Designing an antibody against Veg protein

A tyrosine sits at the end of a helix in the Veg protein from Lactobacillales, an aromatic ring following a run of mostly charged and polar side chains. That helix and the loops and strands beside it form the site for the antibody Fv examined here.

Target sequence: MASNIRAIKQVLDQYLGKTLKVTAELGRNRVRESNGVLCETYPSVFIIELGNESSIDRISYSYTDILTKEIVLSYEDEELSF

Starting Fv: VH: QVQLQESGPGLVKPSETLSLTCTVSGGDSLSEYDYWGWIRQPPGKGLEWIGSILVGEGTFYNPSLKSRVTISVDTSKNQFSLKMNSMTAADTAVYYCARLAELPHSDDEPGSSYVFDYWGQGTLVTVSS VL: QSALTQPPSVSGAPGQRVAISCTGSSANVRRYSYFHWYQQLPRTAPKLLIYGKNKRPSGVPDRFSGSQSGTSASLVITGLQPEDEADYFCQSFDLRLIAYVFGTGTKVTVL

Folding the sequences together gives this model.
Amino acid sequence: MASNIRAIKQVLDQYLGKTLKVTAELGRNRVRESNGVLCETYPSVFIIELGNESSIDRISYSYTDILTKEIVLSYEDEELSF
Amino acid sequence: QVQLQESGPGLVKPSETLSLTCTVSGGDSLSEYDYWGWIRQPPGKGLEWIGSILVGEGTFYNPSLKSRVTISVDTSKNQFSLKMNSMTAADTAVYYCARLAELPHSDDEPGSSYVFDYWGQGTLVTVSS
Amino acid sequence: QSALTQPPSVSGAPGQRVAISCTGSSANVRRYSYFHWYQQLPRTAPKLLIYGKNKRPSGVPDRFSGSQSGTSASLVITGLQPEDEADYFCQSFDLRLIAYVFGTGTKVTVL
């Protein structure tokens, strides 16, 4: 079963304003985890805000990054499935 | 406007597979950007979402039913279908097909609400031995 | 699967105000997305009534309104009319189950 961009966006729209954990693939079975707020969704990308009041980074990810497993999103320790 | 009509058998024996089809008409045909879903309602009870499909690919199922449900689309016939395996008496219900619409939920906040804005008339499926 | 809890029935006389609650089973206020409402007239399919914070599709009278807070929502009908006699269902998205969920339904009776 294959998902596409709009199917992923449909699910992510439910999480706007929520804190998500982003697990990024670094290669060789290493990952980086970070927590950020899902602030915006666009047709091909979504925006996560990382950091605190004094330093806020806005990072754009594509839904393709989820399809290729380059990133995995989790909400309250539950991996999102599409 | 968009119109949906369910078709399929009204009676299914226990353990058999339900197969329903929804024909879409009266608007744009099934396109790769539309969402379509199935919802059921046991007699005198509430609604249960079964699953949805985005034309082209991309299905999304209720986790409680996922192991026995398949939704597919045939764009050449403007139809999408539901198959549900291993039917039991608990699966007796009116089955609806519907369009899942993406609507802006607020002028002040980004993002959308996903709601079922057009429904078919429903078809009763009875599971009886 | 998880359902949103609604009272089985409410009633009112024409012109009165009725309210229908819709409550999630979890105390976690971050568990549900927006709440939406559907009206199901006797022997017909459900019809979208309220979506998002309190938006009405074209054709829905302004005597219908919705509100939500945390894990619960409320549909209010003011100036109750005989044609409002129907079943009403709430709907949300359960962020833990990753699924659309509907309420148990409320029958509104107009006395």

HC and LC mark the antibody's heavy and light chains, each numbered sequentially, and residues without a chain label belong to Veg. All structures and binding effects here are model predictions, so experiments could tell a different story. Each mutant is built on and compared with the template, the best design so far.

1. HC T59S + LC L95F is predicted to bind far more weakly than the starting template. LC L95, in CDR-L3, nestles against Q14, Y15, K18 and Y75, and its backbone hydrogen-bonds to Y15, while HC T59 only grazes F82. The mutant has no reliable modelled pose. A rigid ring may fit poorly where leucine sits, though the two replacements cannot be judged separately.

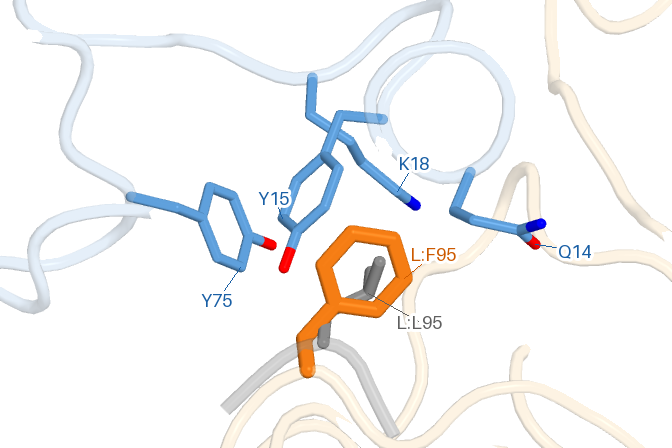
LC L95F laid onto the template's pose, with the old side chain gray, the new one orange and target residues Q14, Y15, K18 and Y75 blue. These views use one predicted model apiece and draw its polar contacts as dashes; the discussion ignores those that don't recur across predictions.

2. With HC Y35R + HC P110W + LC L95W + LC I98W, predicted affinity falls steeply. In the template, HC Y35 lies against R6 and Q10 and hydrogen-bonds to the R6 backbone, HC P110 brushes L16, and LC I98 rests on L80. No convincing complex emerges. An arginine beside R6 could be repelled, and the tryptophans may crowd the interface.

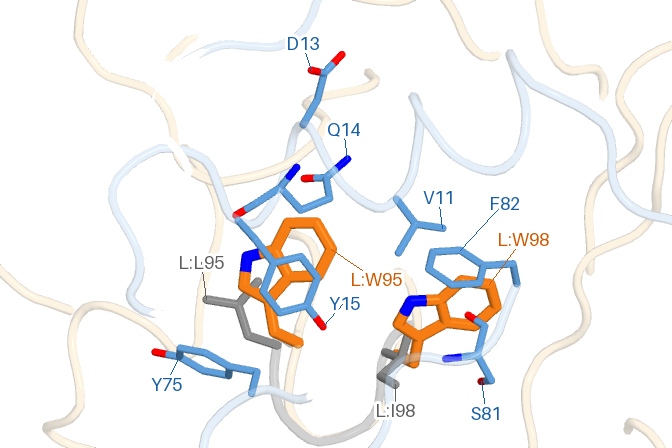
LC I98W + LC L95W overlaid on the template's pose, near target residues Q14, Y15, Y75, S81 and F82.

3. LC F93A is expected to reduce affinity greatly. The original CDR-L3 ring leans on Q14 and Y15, and without it the antibody cannot be placed with confidence. Alanine's methyl group probably leaves a gap against the end of the helix.

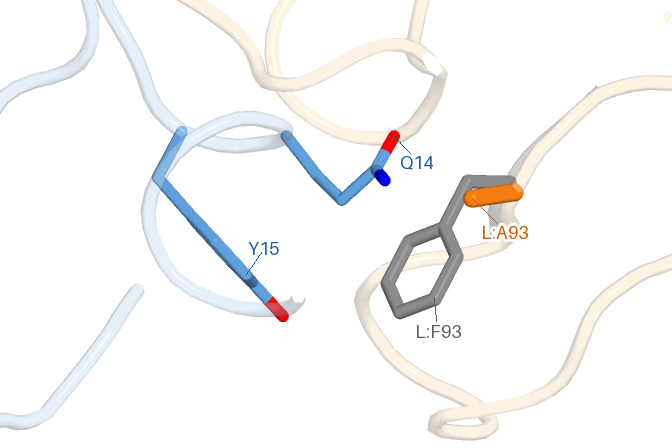
LC F93A on the template's pose, beside target residues Q14 and Y15.

4. Predicted binding is much weaker for HC S52P + HC Y114E + LC L95Y + LC Y100V. Both original tyrosines touch Q10, which HC S52 barely reaches. LC Y100 also hydrogen-bonds to it, and HC Y114 bonds to D13. The mutant's pose is uncertain, but lost aromatic surface and a glutamate near the acidic D13 are plausible costs.

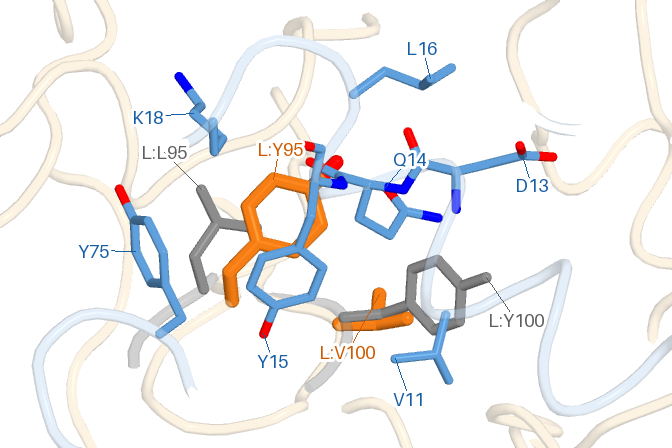
LC L95Y + LC Y100V superimposed on the template's pose, with target residues Q14, Y15, K18 and Y75.

5. LC V29S + LC Y100W is predicted to bind more tightly and becomes the template. LC position 29, in CDR-L1, makes no steady contact before or after. In CDR-L3, tryptophan trades the tyrosine's hydrogen bond and packing at Q10 for packing against Q14. Elsewhere, HC E57 now meets S3 and HC P110 settles onto L16. The broader ring may cover the helix better, although the serine could contribute indirectly.

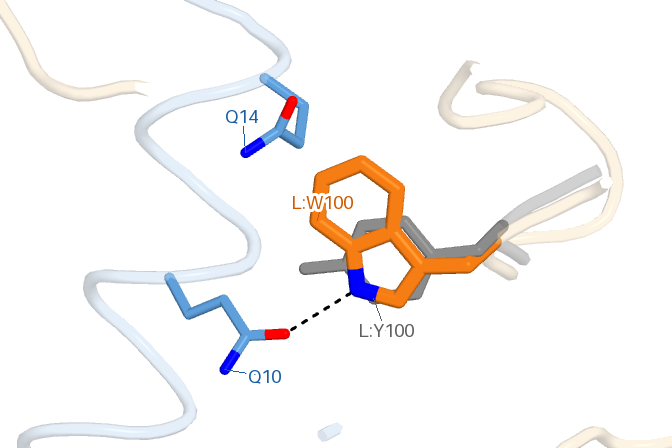
LC Y100W with target residues Q10 and Q14.

6. HC Y33E + HC Y114N is expected to be a far weaker binder. In the template, HC Y114 of CDR-H3 lies across Q10 and D13 and hydrogen-bonds to K9 and D13, while the HC Y33 backbone bonds to R6. The mutant finds no dependable pose. Asparagine may be too short to do the tyrosine's job, but its effect is not isolated.

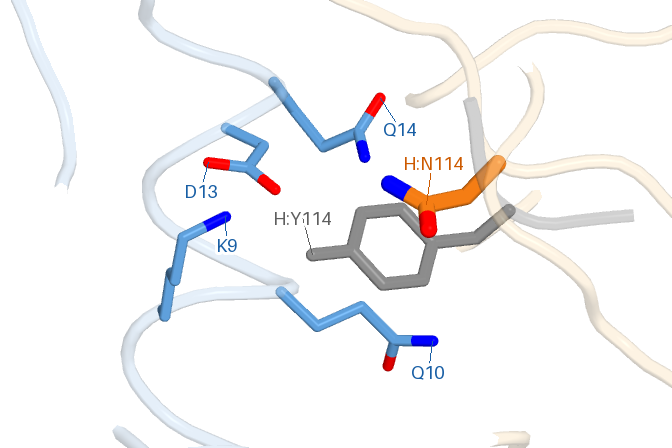
HC Y114N among target residues K9, Q10, D13 and Q14.

7. Predicted affinity, with HC L54F + HC F60W + HC Y114F + LC R30D in place, falls sharply. Beforehand, HC L54 skims R6, HC F60 rests on V11, and LC R30 contacts K18 and Y75 and forms a salt bridge with E76. The new contacts cannot be assigned reliably. Possible liabilities include the missing hydroxyl at HC position 114 and an aspartate facing E76.

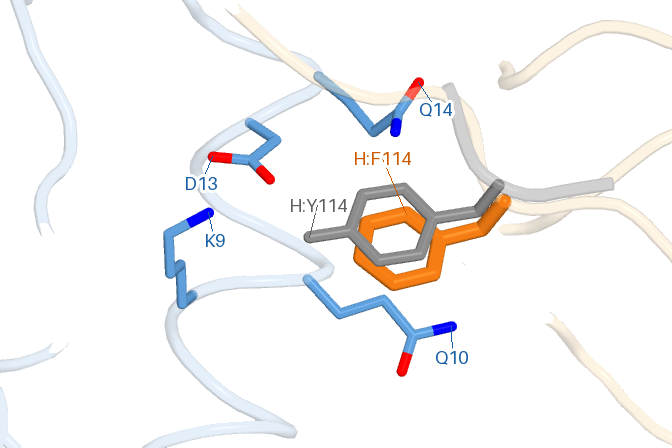
HC Y114F beside target residues K9, Q10, D13 and Q14.

8. HC Y33M + HC G111S is predicted to bind much more weakly. In CDR-H1, methionine packs against R6, but the tyrosine's backbone hydrogen bond to that residue is gone. In CDR-H3, the glycine lightly touches D13, L16 and T41, whereas serine grazes only L16, and neighbouring HC P110 loses its packing there. The loop may need glycine's flexibility, though the lost bond could also matter.

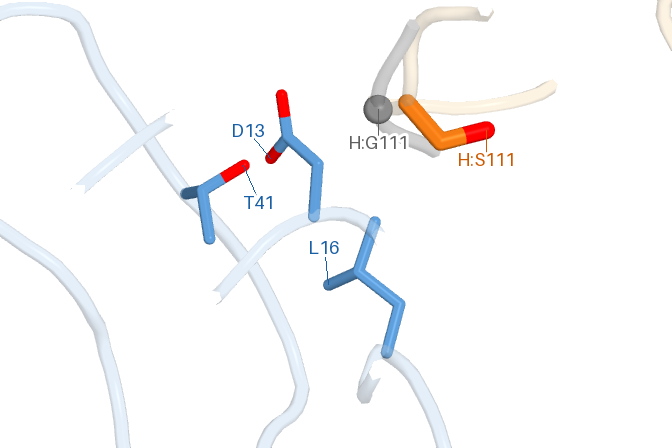
HC G111S with target residues D13, L16 and T41.

9. For HC L54D + HC E57Q + LC F93S + LC L95S, predicted binding is far weaker. The HC replacements alter the charges of CDR-H2 near S3, N4 and R6, while the small, polar serines remove hydrophobic side chains from Q14 and Y15. No trustworthy pose results. Given the outcome of LC F93A, losing that ring might be enough.

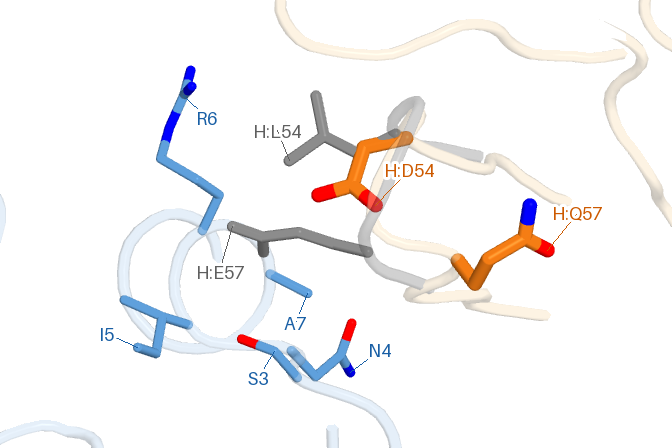
HC E57Q + HC L54D laid onto the template's pose, along target residues S3 to A7.

10. LC L95P is expected to reduce affinity severely. Leucine fits among Q14, Y15, K18 and Y75, and the proline mutant has no clear docking position. Proline has less reach, constrains the backbone and lacks an amide hydrogen, so it could disturb both that packing and the backbone bond to Y15.

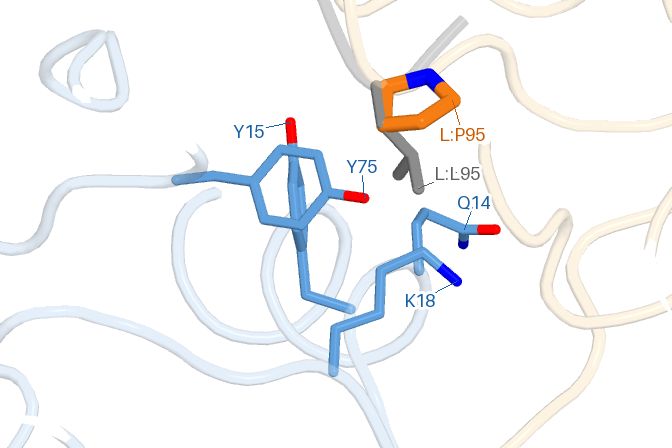
LC L95P amid target residues Q14, Y15, K18 and Y75.

11. HC E57H + HC E102D + HC S112K + LC F93I is expected to be a much weaker binder. In the template, HC E57 lies against S3 and N4, HC E102 forms salt bridges with R6 and K9, and HC S112 skims K9 and D13. The mutant's placement is unresolved. Aspartate may fall short of its partners, lysine may repel K9, and the LC F93 ring is missing again.

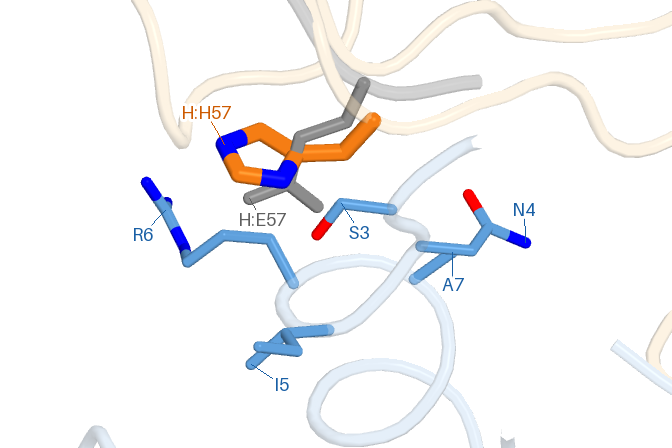
HC E57H overlaid on the template's pose, near target residues S3 to A7.

12. With HC E102D + HC G111Y + HC S112R + LC F93I, predicted affinity falls a long way. Two replacements recur from the previous mutant, and again no credible pose appears. Tyrosine and arginine add bulk where small CDR-H3 residues pass close to K9, D13, L16 and T41, so crowding may add to the damage.

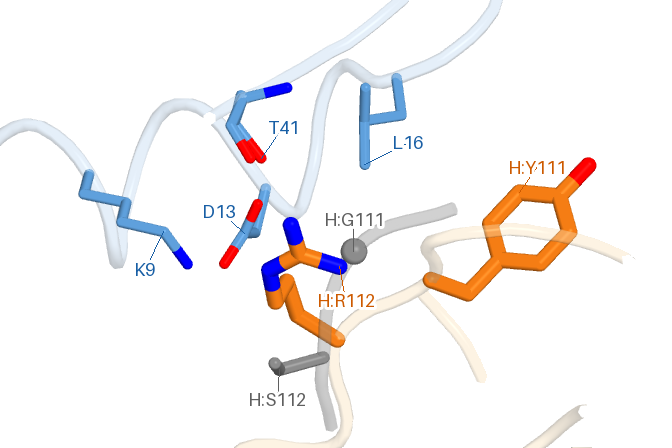
HC G111Y + HC S112R on the template's pose, with target residues K9, D13, L16 and T41.

13. With HC D28S + HC T59A + HC S113L + LC R30G, predicted affinity rises, and all four replacements enter the template. None of the three HC positions touches Veg steadily, before or after. Glycine gives up the arginine's contacts with Y75 and E76 and only grazes K18. LC N28 and LC S33 also lose hydrogen bonds, and HC Y35 leaves Q10. In exchange, the LC S29 backbone bonds to K18, LC Y32 settles against L16, and HC S112 bonds to K9. Glycine may let CDR-L1 reseat itself, but no single replacement can take the credit.

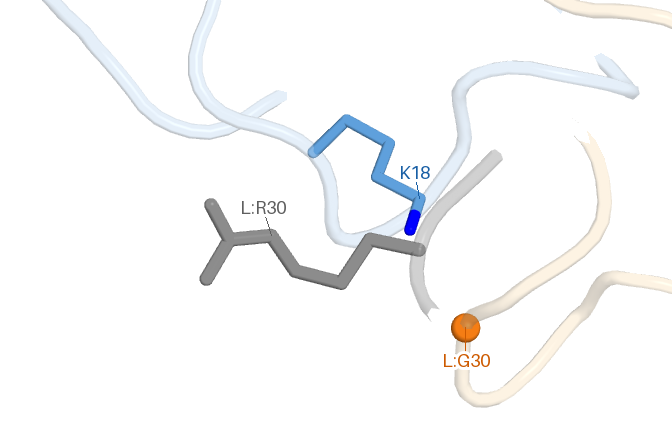
LC R30G beside target residue K18, with the previous template laid onto the new pose.

14. LC I98W is predicted to bind far more weakly. Isoleucine rests on L80, whereas tryptophan spreads over E79, L80 and S81 and hydrogen-bonds to Y15. These contacts do not explain the loss. Fitting the large ring may strain CDR-L3 or the target's tail, a reminder that more contact need not mean a better fit.

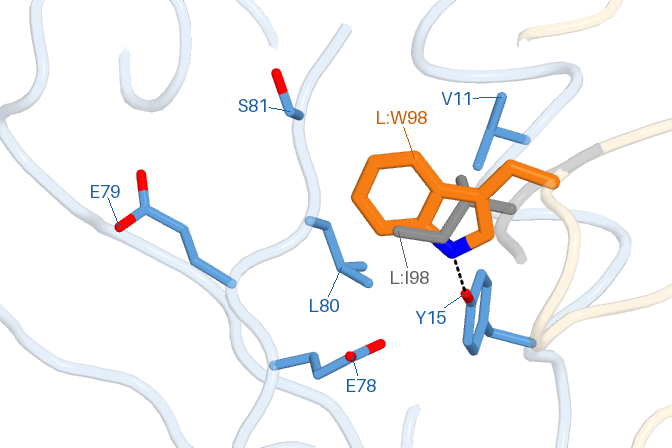
LC I98W with target residues Y15, E79, L80 and S81.

15. HC L54F is expected to enhance affinity and joins the template. Both leucine and phenylalanine lie against R6, but a flat aromatic face may suit arginine's charged group better. HC G58 gains a backbone-to-backbone hydrogen bond with S3 and HC Y114 bonds to K9, while R6 loses its hydrogen bond with HC Y33 and its salt bridge with HC E102. The same replacement appears in mutant 7, where its companions or the earlier template probably mask the benefit.

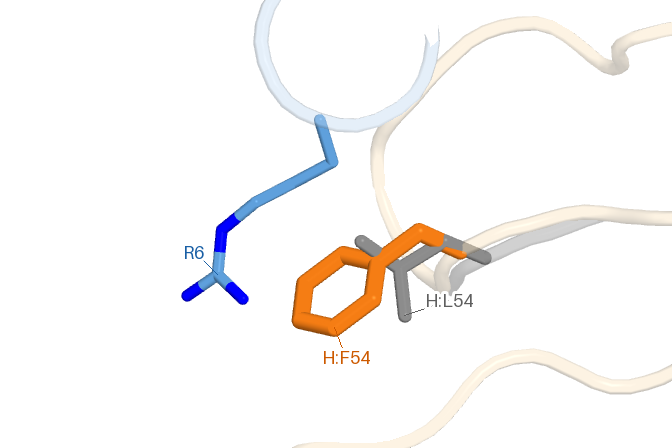
HC L54F against target residue R6.

This last mutant is the best design overall, carrying HC D28S + HC L54F + HC T59A + HC S113L + LC V29S + LC R30G + LC Y100W. Its predicted binding is far stronger than that of the starting Fv, and its interface is modelled with confidence.

Final Fv: VH: QVQLQESGPGLVKPSETLSLTCTVSGGSSLSEYDYWGWIRQPPGKGLEWIGSIFVGEGAFYNPSLKSRVTISVDTSKNQFSLKMNSMTAADTAVYYCARLAELPHSDDEPGSLYVFDYWGQGTLVTVSS VL: QSALTQPPSVSGAPGQRVAISCTGSSANSGRYSYFHWYQQLPRTAPKLLIYGKNKRPSGVPDRFSGSQSGTSASLVITGLQPEDEADYFCQSFDLRLIAWVFGTGTKVTVL

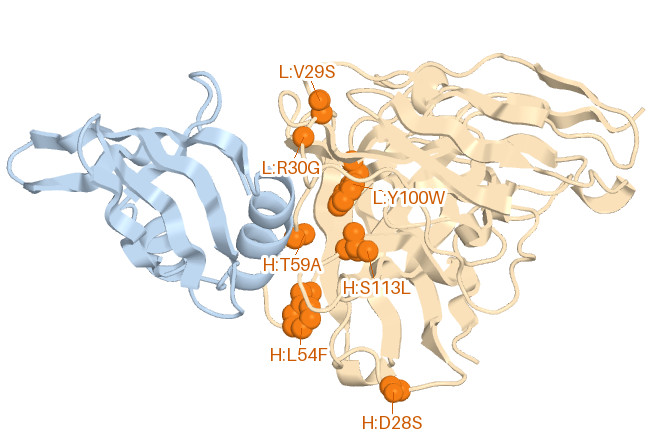
The final complex, with Veg pale blue, the antibody pale orange and side chains that differ from the start shown as orange spheres.

The predictions favor hydrophobic cover around Q14 and Y15: phenylalanine at LC 93, leucine at LC 95 and probably tryptophan at LC 100, with a compact isoleucine at LC 98 against L80. Along the helix, they favor phenylalanine at HC 54 beside R6, and the best design keeps aromatic rings at HC 35 and HC 60. On the less direct evidence of combined replacements, K9 and D13 suit a hydrogen-bonding tyrosine at HC 114, K9 suits glutamate at HC 102, and small residues work at HC 111, HC 112, LC 29 and LC 30. The predictions argue against shrinking LC 93, putting proline or an aromatic ring at LC 95, placing tryptophan at LC 98, and adding bulk where CDR-H3 passes close to the helix.